# Side-chain mutations in a minibinder against a U-box domain-containing protein

Target, a U-box domain-containing protein from Pentapetalae (possibly a single domain of it): MERNRENLAREGAVGGLIGYLSTAEIHKRSLAPMAMSAIENLLSVATAKDAIINHPSGVKAIVKMVFRVSDHQGSESAVNSLLLICSDSKSAREKAIVDGVLTQLLLLLQSQCNGRIKTKARMLLKLLRSMWNE

Starting minibinder, 82 residues: SEFLAKQVTYATLVVALEDVEPPESDEDMDVDEFEKIFKGQVEERLEEIENDPDLTEEEKEEKKKKLKKAAKKVLKKIKKLK

Predicted starting complex, target first:
């Protein structure tokens, strides 16, 4: 009972965080970097990771956070999250590419974000490339 | 699929114009299709900005300007692959 409640609570948190990132409301968007960081932290938990990957909008919401036009808050957490889920899941890699992660990474690399974020963006490209060579 | 793999290959080649990591070589690349997809996704983002009810006209113009600037830099690199 307690284990099932914890899993349901984590799935509810995943749904709420993904929903928040997906909305267009400015007030909710001001907390988007914190929501993205919370998603990144949840990816250390297998059931939450699966819930994010299987959510119909989960990967798309993360991909949209990779390049934020106004600033780059949350971009590192988004790239880290994609590195984690794309390393373990072929379906997540395919969803990310379909949802436009390559465009987002190219735009991010042309922006004035810090070098650490750019290094991680290049790591994600290498990860995606290596999966097609095997 | 092979389509997705080619898209990743083209993105890797665009990035390589900025660093020393060698890209995967492929004699039969279709950069025009990659460019078309990139442009379409940028246009979708521009439409999202224009149609955002929570942005002022000044905010819309600033965001579109920043997006167009980044996209122009990427497009220059894509054209070098042709």
């Amino acid at each position: 009972m307690e284990r099932n409640r914890e899993n349901l609570a984590r799935e509810g948190a995943v749904g709420g965080l993904i929903g928040y990132l997906s909305t267009a409301e400015i007030h909710k968007r001001s907390l988007a970097p914190m929501a993205m960081s919370a998603i990144e932290n949840l990816l250390s938990v297998a059931t939450a990771k699966d819930a994010i990957i299987n959510h119909p909008s989960g990967v798309k919401a993360i991909v949209k956070m990779v390049f934020r036009v106004s600033d780059h808050q949350g971009s590192e957490s988004a790239v880290n999250s994609l590195l984690l889920i794309c390393s373990d899941s072929k379906s997540a890699r395919e969803k990310a590419i379909v949802d436009g992660v390559l465009t987002q990474l190219l735009l991010l690399l042309q922006s004035q974000c810090n070098g650490r974020i750019k290094t991680k963006a290049r790591m994600l490209l290498k990860l995606l490339r290596s999966m097609w060579n095997e | 699929s092979e389509f997705l793999a080619k898209q990743v290959t083209y993105a890797t080649l665009v990035v390589a114009l900025e660093d020393v990591e060698p890209p995967e070589s492929d004699e039969d690349m279709d950069v025009d299709e990659f460019e078309k997809i990139f442009k379409g996704q940028v246009e979708e983002r521009l439409e999202e900005i224009e149609n955002d009810p929570d942005l002022t006209e000044e905010e819309k113009e600033e965001k579109k300007k920043k997006l167009k600037k980044a996209a122009k830099k990427v497009l220059k690199k894509i054209k070098k692959l042709k």

The site is a largely helical surface where target I97, L102, L106 and L107 form a hydrophobic patch, bordered by polar T103, Q110, R122 and R129 and aromatic W132. The binder covers it with three helices and a loop. All structures and binding effects are computed with a model, not measured. Each design is compared with its parent, the best design up to that point.

1. The complex between the target and the E24→Y/F38→H variant is predicted to bind far less tightly than the parent. In the parent, loop residue E24 forms a salt bridge with target R129, and F38 in helix 2 rests on target T103 and L107. The variant cannot be placed reliably, so its contacts are unknown. Losing the charge pair or putting polar histidine on a greasy surface could each contribute.

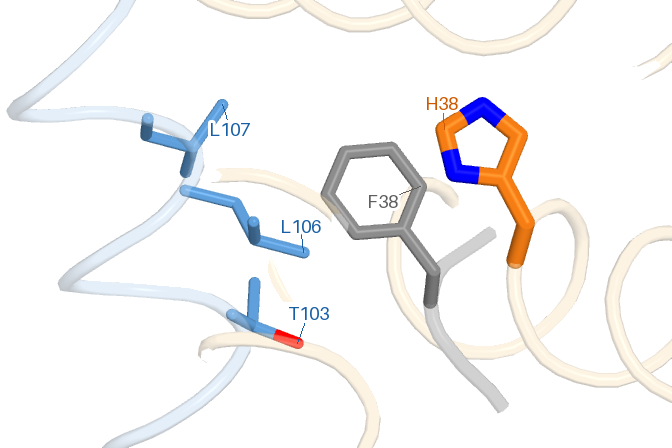
F38→H laid onto the parent's pose near target T103, L106 and L107, with the old side chain gray, the new one orange and target residues blue. These views use one predicted model apiece and draw its polar contacts as dashes; the discussion ignores those that don't recur across predictions.

2. The L4→M/E18→D variant is predicted to be about as good a binder as the parent, and is not kept. In helix 1, methionine retains leucine's contacts with target E94, I97 and W132. In the loop, the shorter aspartate loses E18's hydrogen bond and only grazes target Q110, suggesting that this bond matters little.

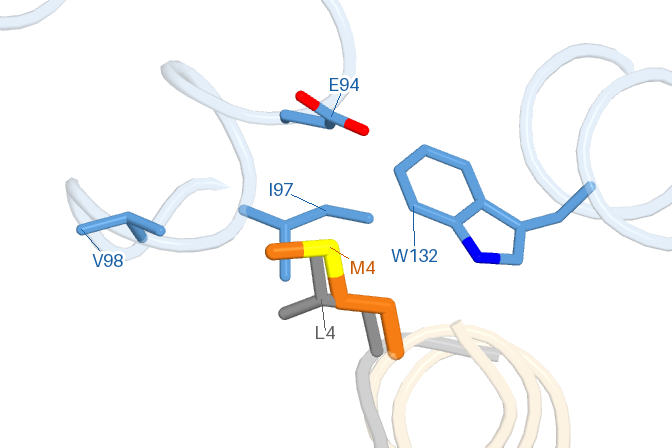
L4→M with target E94, I97, V98 and W132.

3. Upon D19→Y/E24→Q, the complex is expected to form less readily. These loop acids form salt bridges with target R122 and R129, respectively. Y19 instead lies against R122, and Q24 scarcely reaches R129. New contacts from binder D52 and P53 to target I26 apparently do not compensate. Negative charge probably suits this basic edge, although the two losses cannot be separated.

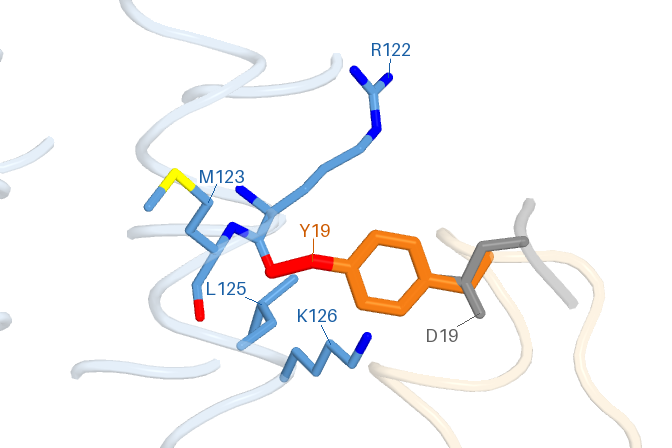
D19→Y, with the old binder laid onto the new pose, beside target R122, M123, L125 and K126.

4. With F38→M/R45→S, both in helix 2, the modelled complex binds less tightly than the parent. M38 keeps target T103 but loses L107, and binder F34 loses target L106. R45 hydrogen-bonds to target Q104 and the backbone of target F67, whereas the short serine makes no lasting contact. Both mutations thin the interface, and either may be responsible.

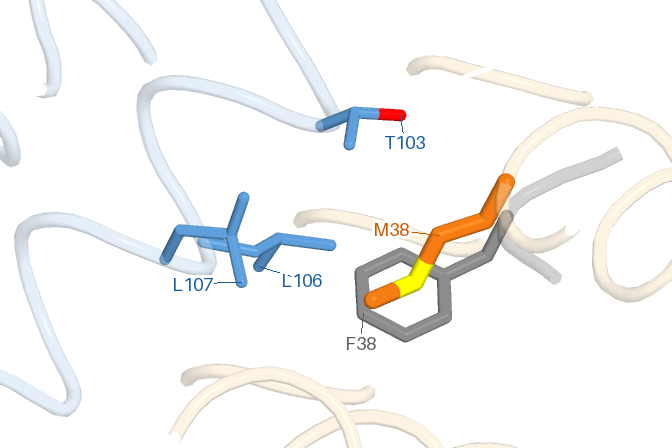
F38→M with target T103, L106 and L107.

5. The F38→E/V74→F variant is predicted to be a far worse binder than the parent. No dependable binding geometry emerges. Glutamate would bring a charge to the surface F38 covers at target T103 and L107. In helix 3, phenylalanine may crowd the space V74 fills against target L106, L107 and Q110.

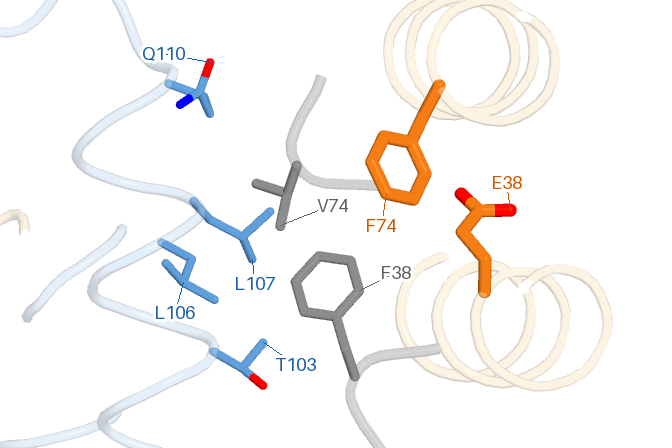
V74→F and F38→E laid onto the parent's pose near target T103, L106, L107 and Q110.

6. Upon A5→E/L17→G, the complex is predicted to form far more readily, and this design becomes the parent. Position 5 in helix 1 touches target W132 before and after, while loop position 17 has no persistent target contact in either form. The contacts do not explain the gain. Glycine might let the loop adopt a more favorable shape, but neither mutation is tested alone.

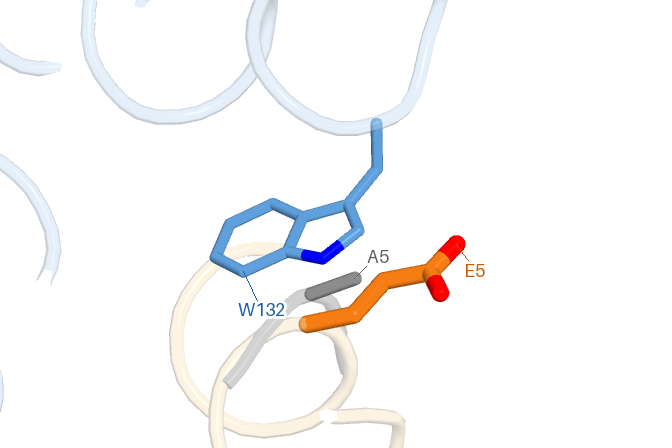
A5→E with target W132.

7. The complex with the R45→M/A70→I variant is predicted to bind more tightly than the parent, and both mutations are carried forward. In helix 2, M45 trades arginine's hydrogen bonds for nonpolar contact with target F67 and L107. In helix 3, I70 sits against target F67, L107 and Q110, which alanine only brushes. Binder V8 loses target W132. Fuller coverage of the hydrophobic patch plausibly explains the gain, which belongs to the pair.

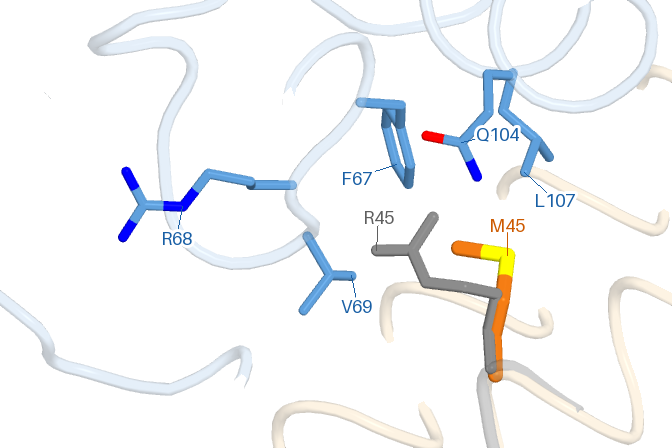
R45→M with target F67, R68, V69, Q104 and L107.

8. The T9→I/T12→E variant, altered in helix 1, is predicted to bind about as well as the parent, which stays. I9 gains contact with target R129. E12 keeps threonine's contact with R129, adds a salt bridge to it and reaches target L125. Binder V8 and A11 also gain contacts, while L4 loses target I97. The additions bring no evident net benefit.

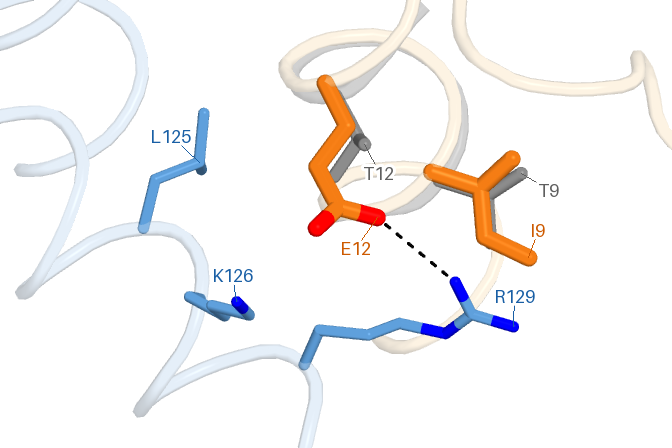
T12→E and T9→I with target L125, K126 and R129.

9. Upon T12→E/K63→E, the complex is expected to form about as readily, leaving the parent unchanged. E12 again pairs with target R129 and touches L125. In helix 3, E63 keeps lysine's contact with target V69 but loses its hydrogen bond to target S70. The new salt bridge has now appeared twice without a gain, perhaps because water competes for these charges.

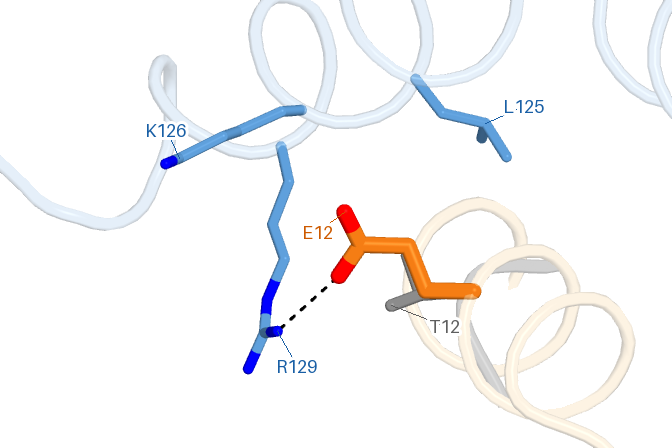
T12→E with target L125, K126 and R129.

10. The L4→A/L67→F complex is predicted to bind less tightly than the parent. In helix 1, alanine retains target I97 and W132 but no longer reaches E94 or V98. In helix 3, phenylalanine keeps target V69 and L107 and adds target F67. Binder I70 gains target S111, while K77 loses its hydrogen bond to target Q110. Lost packing at position 4 is a plausible cause, though the larger ring may also disturb helix 3.

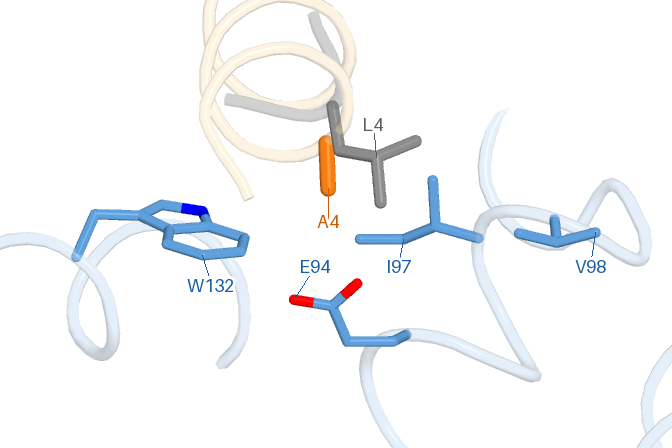
L4→A with target E94, I97, V98 and W132.

11. The Q41→E/E48→H variant is modelled as about as good a binder as the parent, and is not adopted. In helix 2, E41 still touches target T103 but loses glutamine's hydrogen bond, and H48 gives up a salt bridge with target K64. Binder V8 regains target W132 while V74 loses target L107. Neither polar link appears essential.

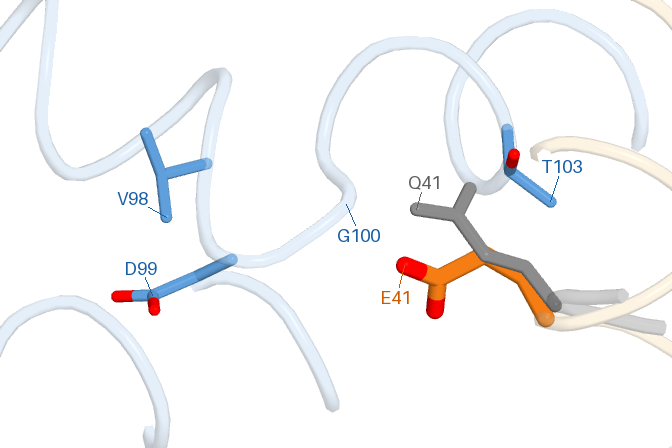
Q41→E with target V98, D99, G100 and T103.

12. Upon Q41→N/K66→I, the complex is predicted to form about as readily, so the parent stands. The shorter amide preserves both the contact and the hydrogen bond with target T103. In helix 3, isoleucine touches target V69 as lysine does, and binder V8 regains target W132. The largely preserved contacts fit the outcome.

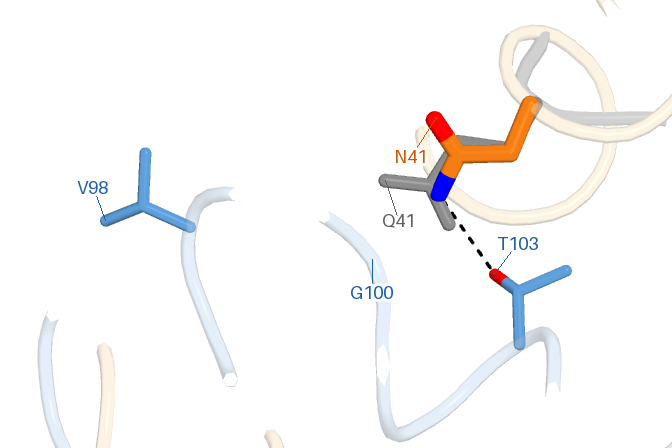
Q41→N with target V98, G100 and T103.

13. With D52→S/I70→L, the computed complex binds about as tightly as the parent, which is retained. Loop residue D52 touches and hydrogen-bonds to target H27, and serine does neither. L70 keeps target F67 and Q110 but exchanges L107 for S111, and binder V74 also loses L107. Position 70 seems to accept either branched hydrophobic residue.

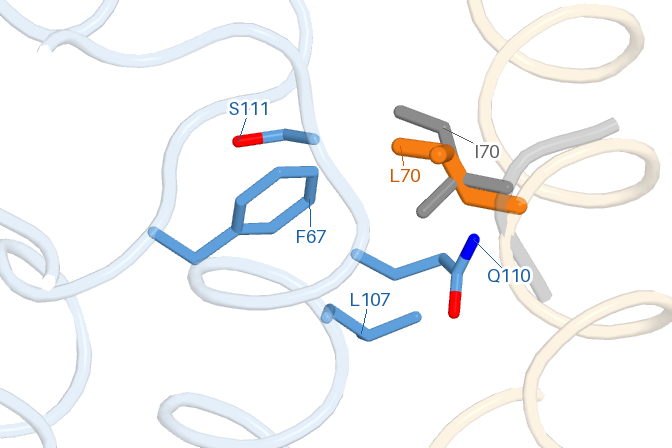
I70→L with target F67, L107, Q110 and S111.

14. The E5→S/D52→N variant is predicted to bind about as well as the parent, and does not replace it. S5 still touches target W132. N52 leaves target H27 for a hydrogen bond to the backbone of target E25, and binder D54 gains one to the backbone of target K28. The result suggests that the gain in design 6 does not require a charge at position 5.

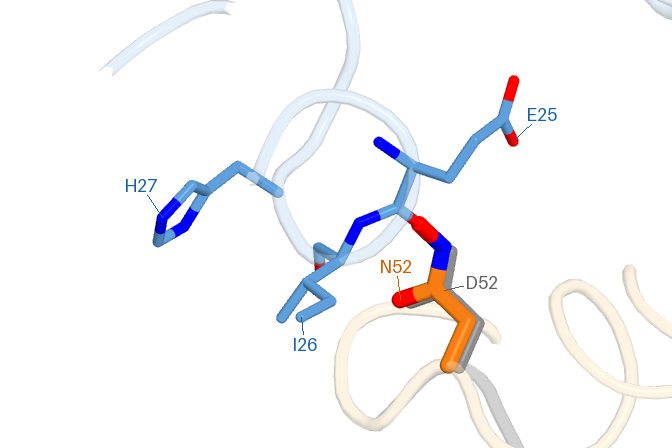
D52→N with target E25, I26 and H27.

15. Upon A11→M/I49→V, the complex is expected to form about as readily, and the parent remains. The binder shifts on the target. In helix 1, M11 loses alanine's contact with target L102. In helix 2, V49 meets target H27, whereas isoleucine skims target V69. Binder L4 loses target E94, I97 and W132, while T9 gains R129 and T12 gains L102 and L106. Methionine may be too large for the original fit, with the new contacts compensating.

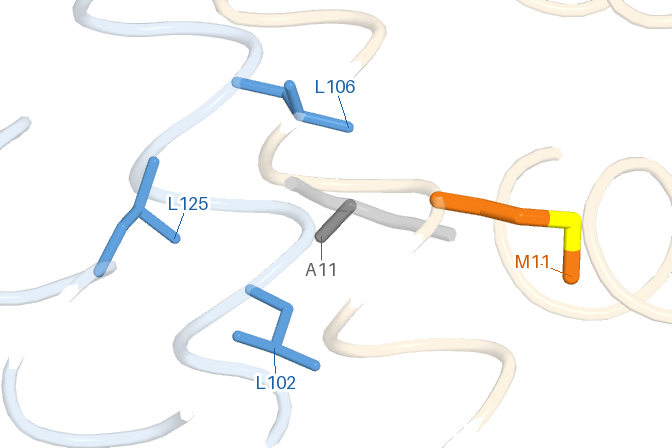
A11→M with target L102, L106 and L125.

16. The E59→W/K73→Y complex is predicted to bind about as tightly as the parent, and is not taken further. In helix 3, W59 loses the salt bridge with target K28 and finds no stable replacement, while Y73 lies against target Q110 as lysine does. Binder V8 regains target W132. Aromatic bulk seems to add little here.

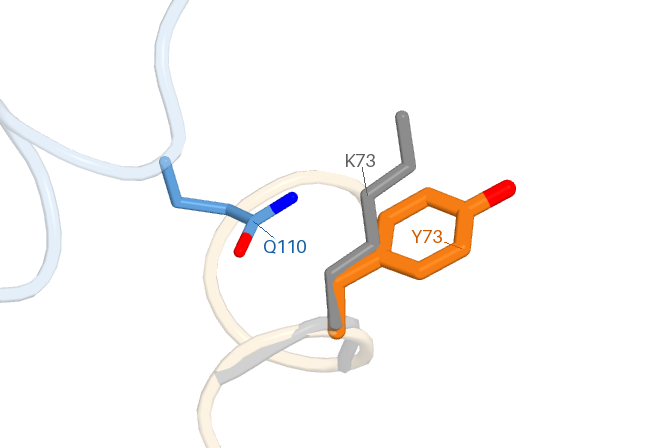
K73→Y with target Q110.

17. The M45→L/D52→S variant is predicted to be about as good a binder as the parent, which again stays. Leucine lacks methionine's contact with target F67 and only grazes Q104 and L107, while S52 again loses target H27. This tolerance cautions against crediting M45's packing alone for the gain in design 7.

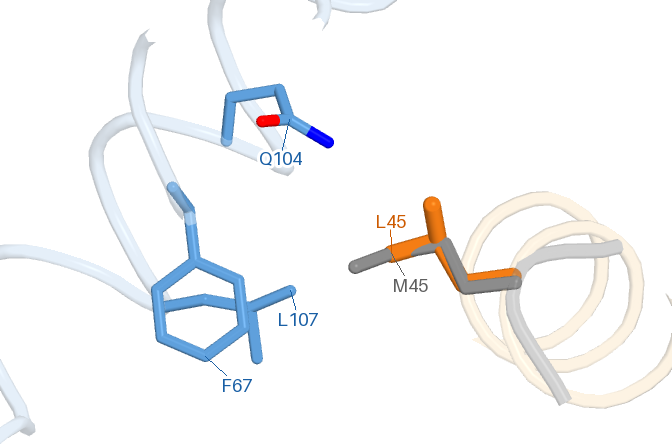
M45→L with target F67, Q104 and L107.

18. Upon K63→D/L67→I, the modelled complex forms about as readily, and the parent is kept. Both helix 3 positions still touch target V69, but D63 loses the hydrogen bond to target S70. I67 and binder V74 both lose target L107, while V8 regains target W132. As in design 9, the bond to S70 appears dispensable.

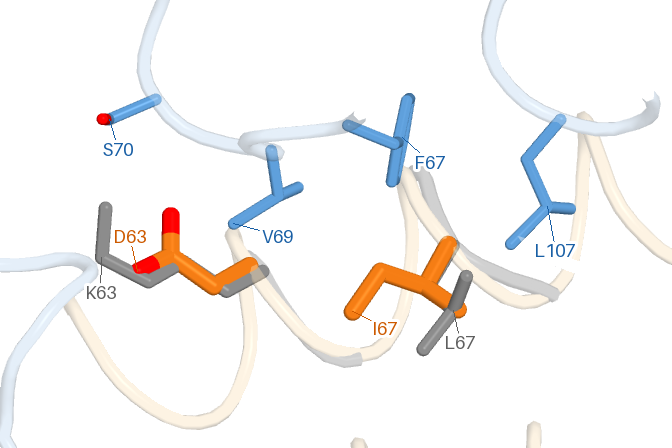
L67→I and K63→D with target F67, V69, S70 and L107.

The best design overall is design 7, which carries A5→E/L17→G/R45→M/A70→I. It is predicted to bind far better than the starting binder, with a confidently modelled interface.

Final sequence: SEFLEKQVTYATLVVAGEDVEPPESDEDMDVDEFEKIFKGQVEEMLEEIENDPDLTEEEKEEKKKKLKKIAKKVLKKIKKLK

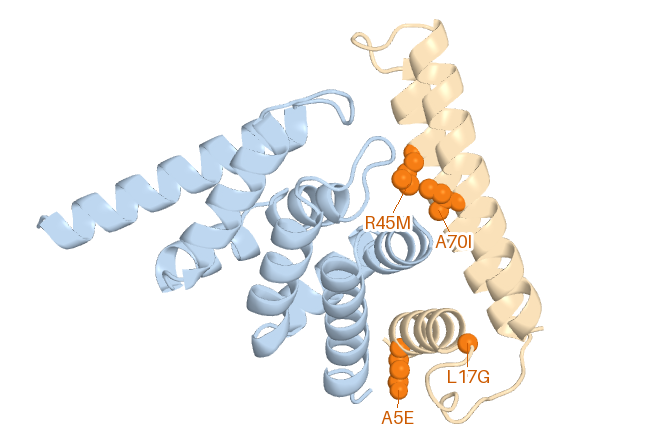
The whole final complex, with the target pale blue, the binder pale orange and side chains that differ from the start as orange spheres.

The predictions favor broad nonpolar coverage of this target. Binder L4, V8, A11, V14 and V15 line the surface running from target I97 and W132 across L102 and L106 to L125. Position 4 tolerates leucine or methionine, and a small residue at 11 goes with the original pose. Binder F34, F38, M45, L67, I70 and V74 cover the patch formed by target F67, L106 and L107. Phenylalanine is favored at 38, where every replacement comes in a poorer design, though always with a second mutation. Medium-sized hydrophobic residues suit 45, 67, 70 and 74. The pair E5 and G17 is worth keeping, although its benefit is unexplained and serine also serves at 5.

The predictions disfavor polar or charged residues at 38 and removing both loop acids at 19 and 24. They also caution against alanine at 4, serine at 45 and phenylalanine at 67 or 74, each seen only in a paired mutation. Polar contacts from positions 12, 18, 41, 48, 52, 59 and 63 can be added or lost with little predicted effect.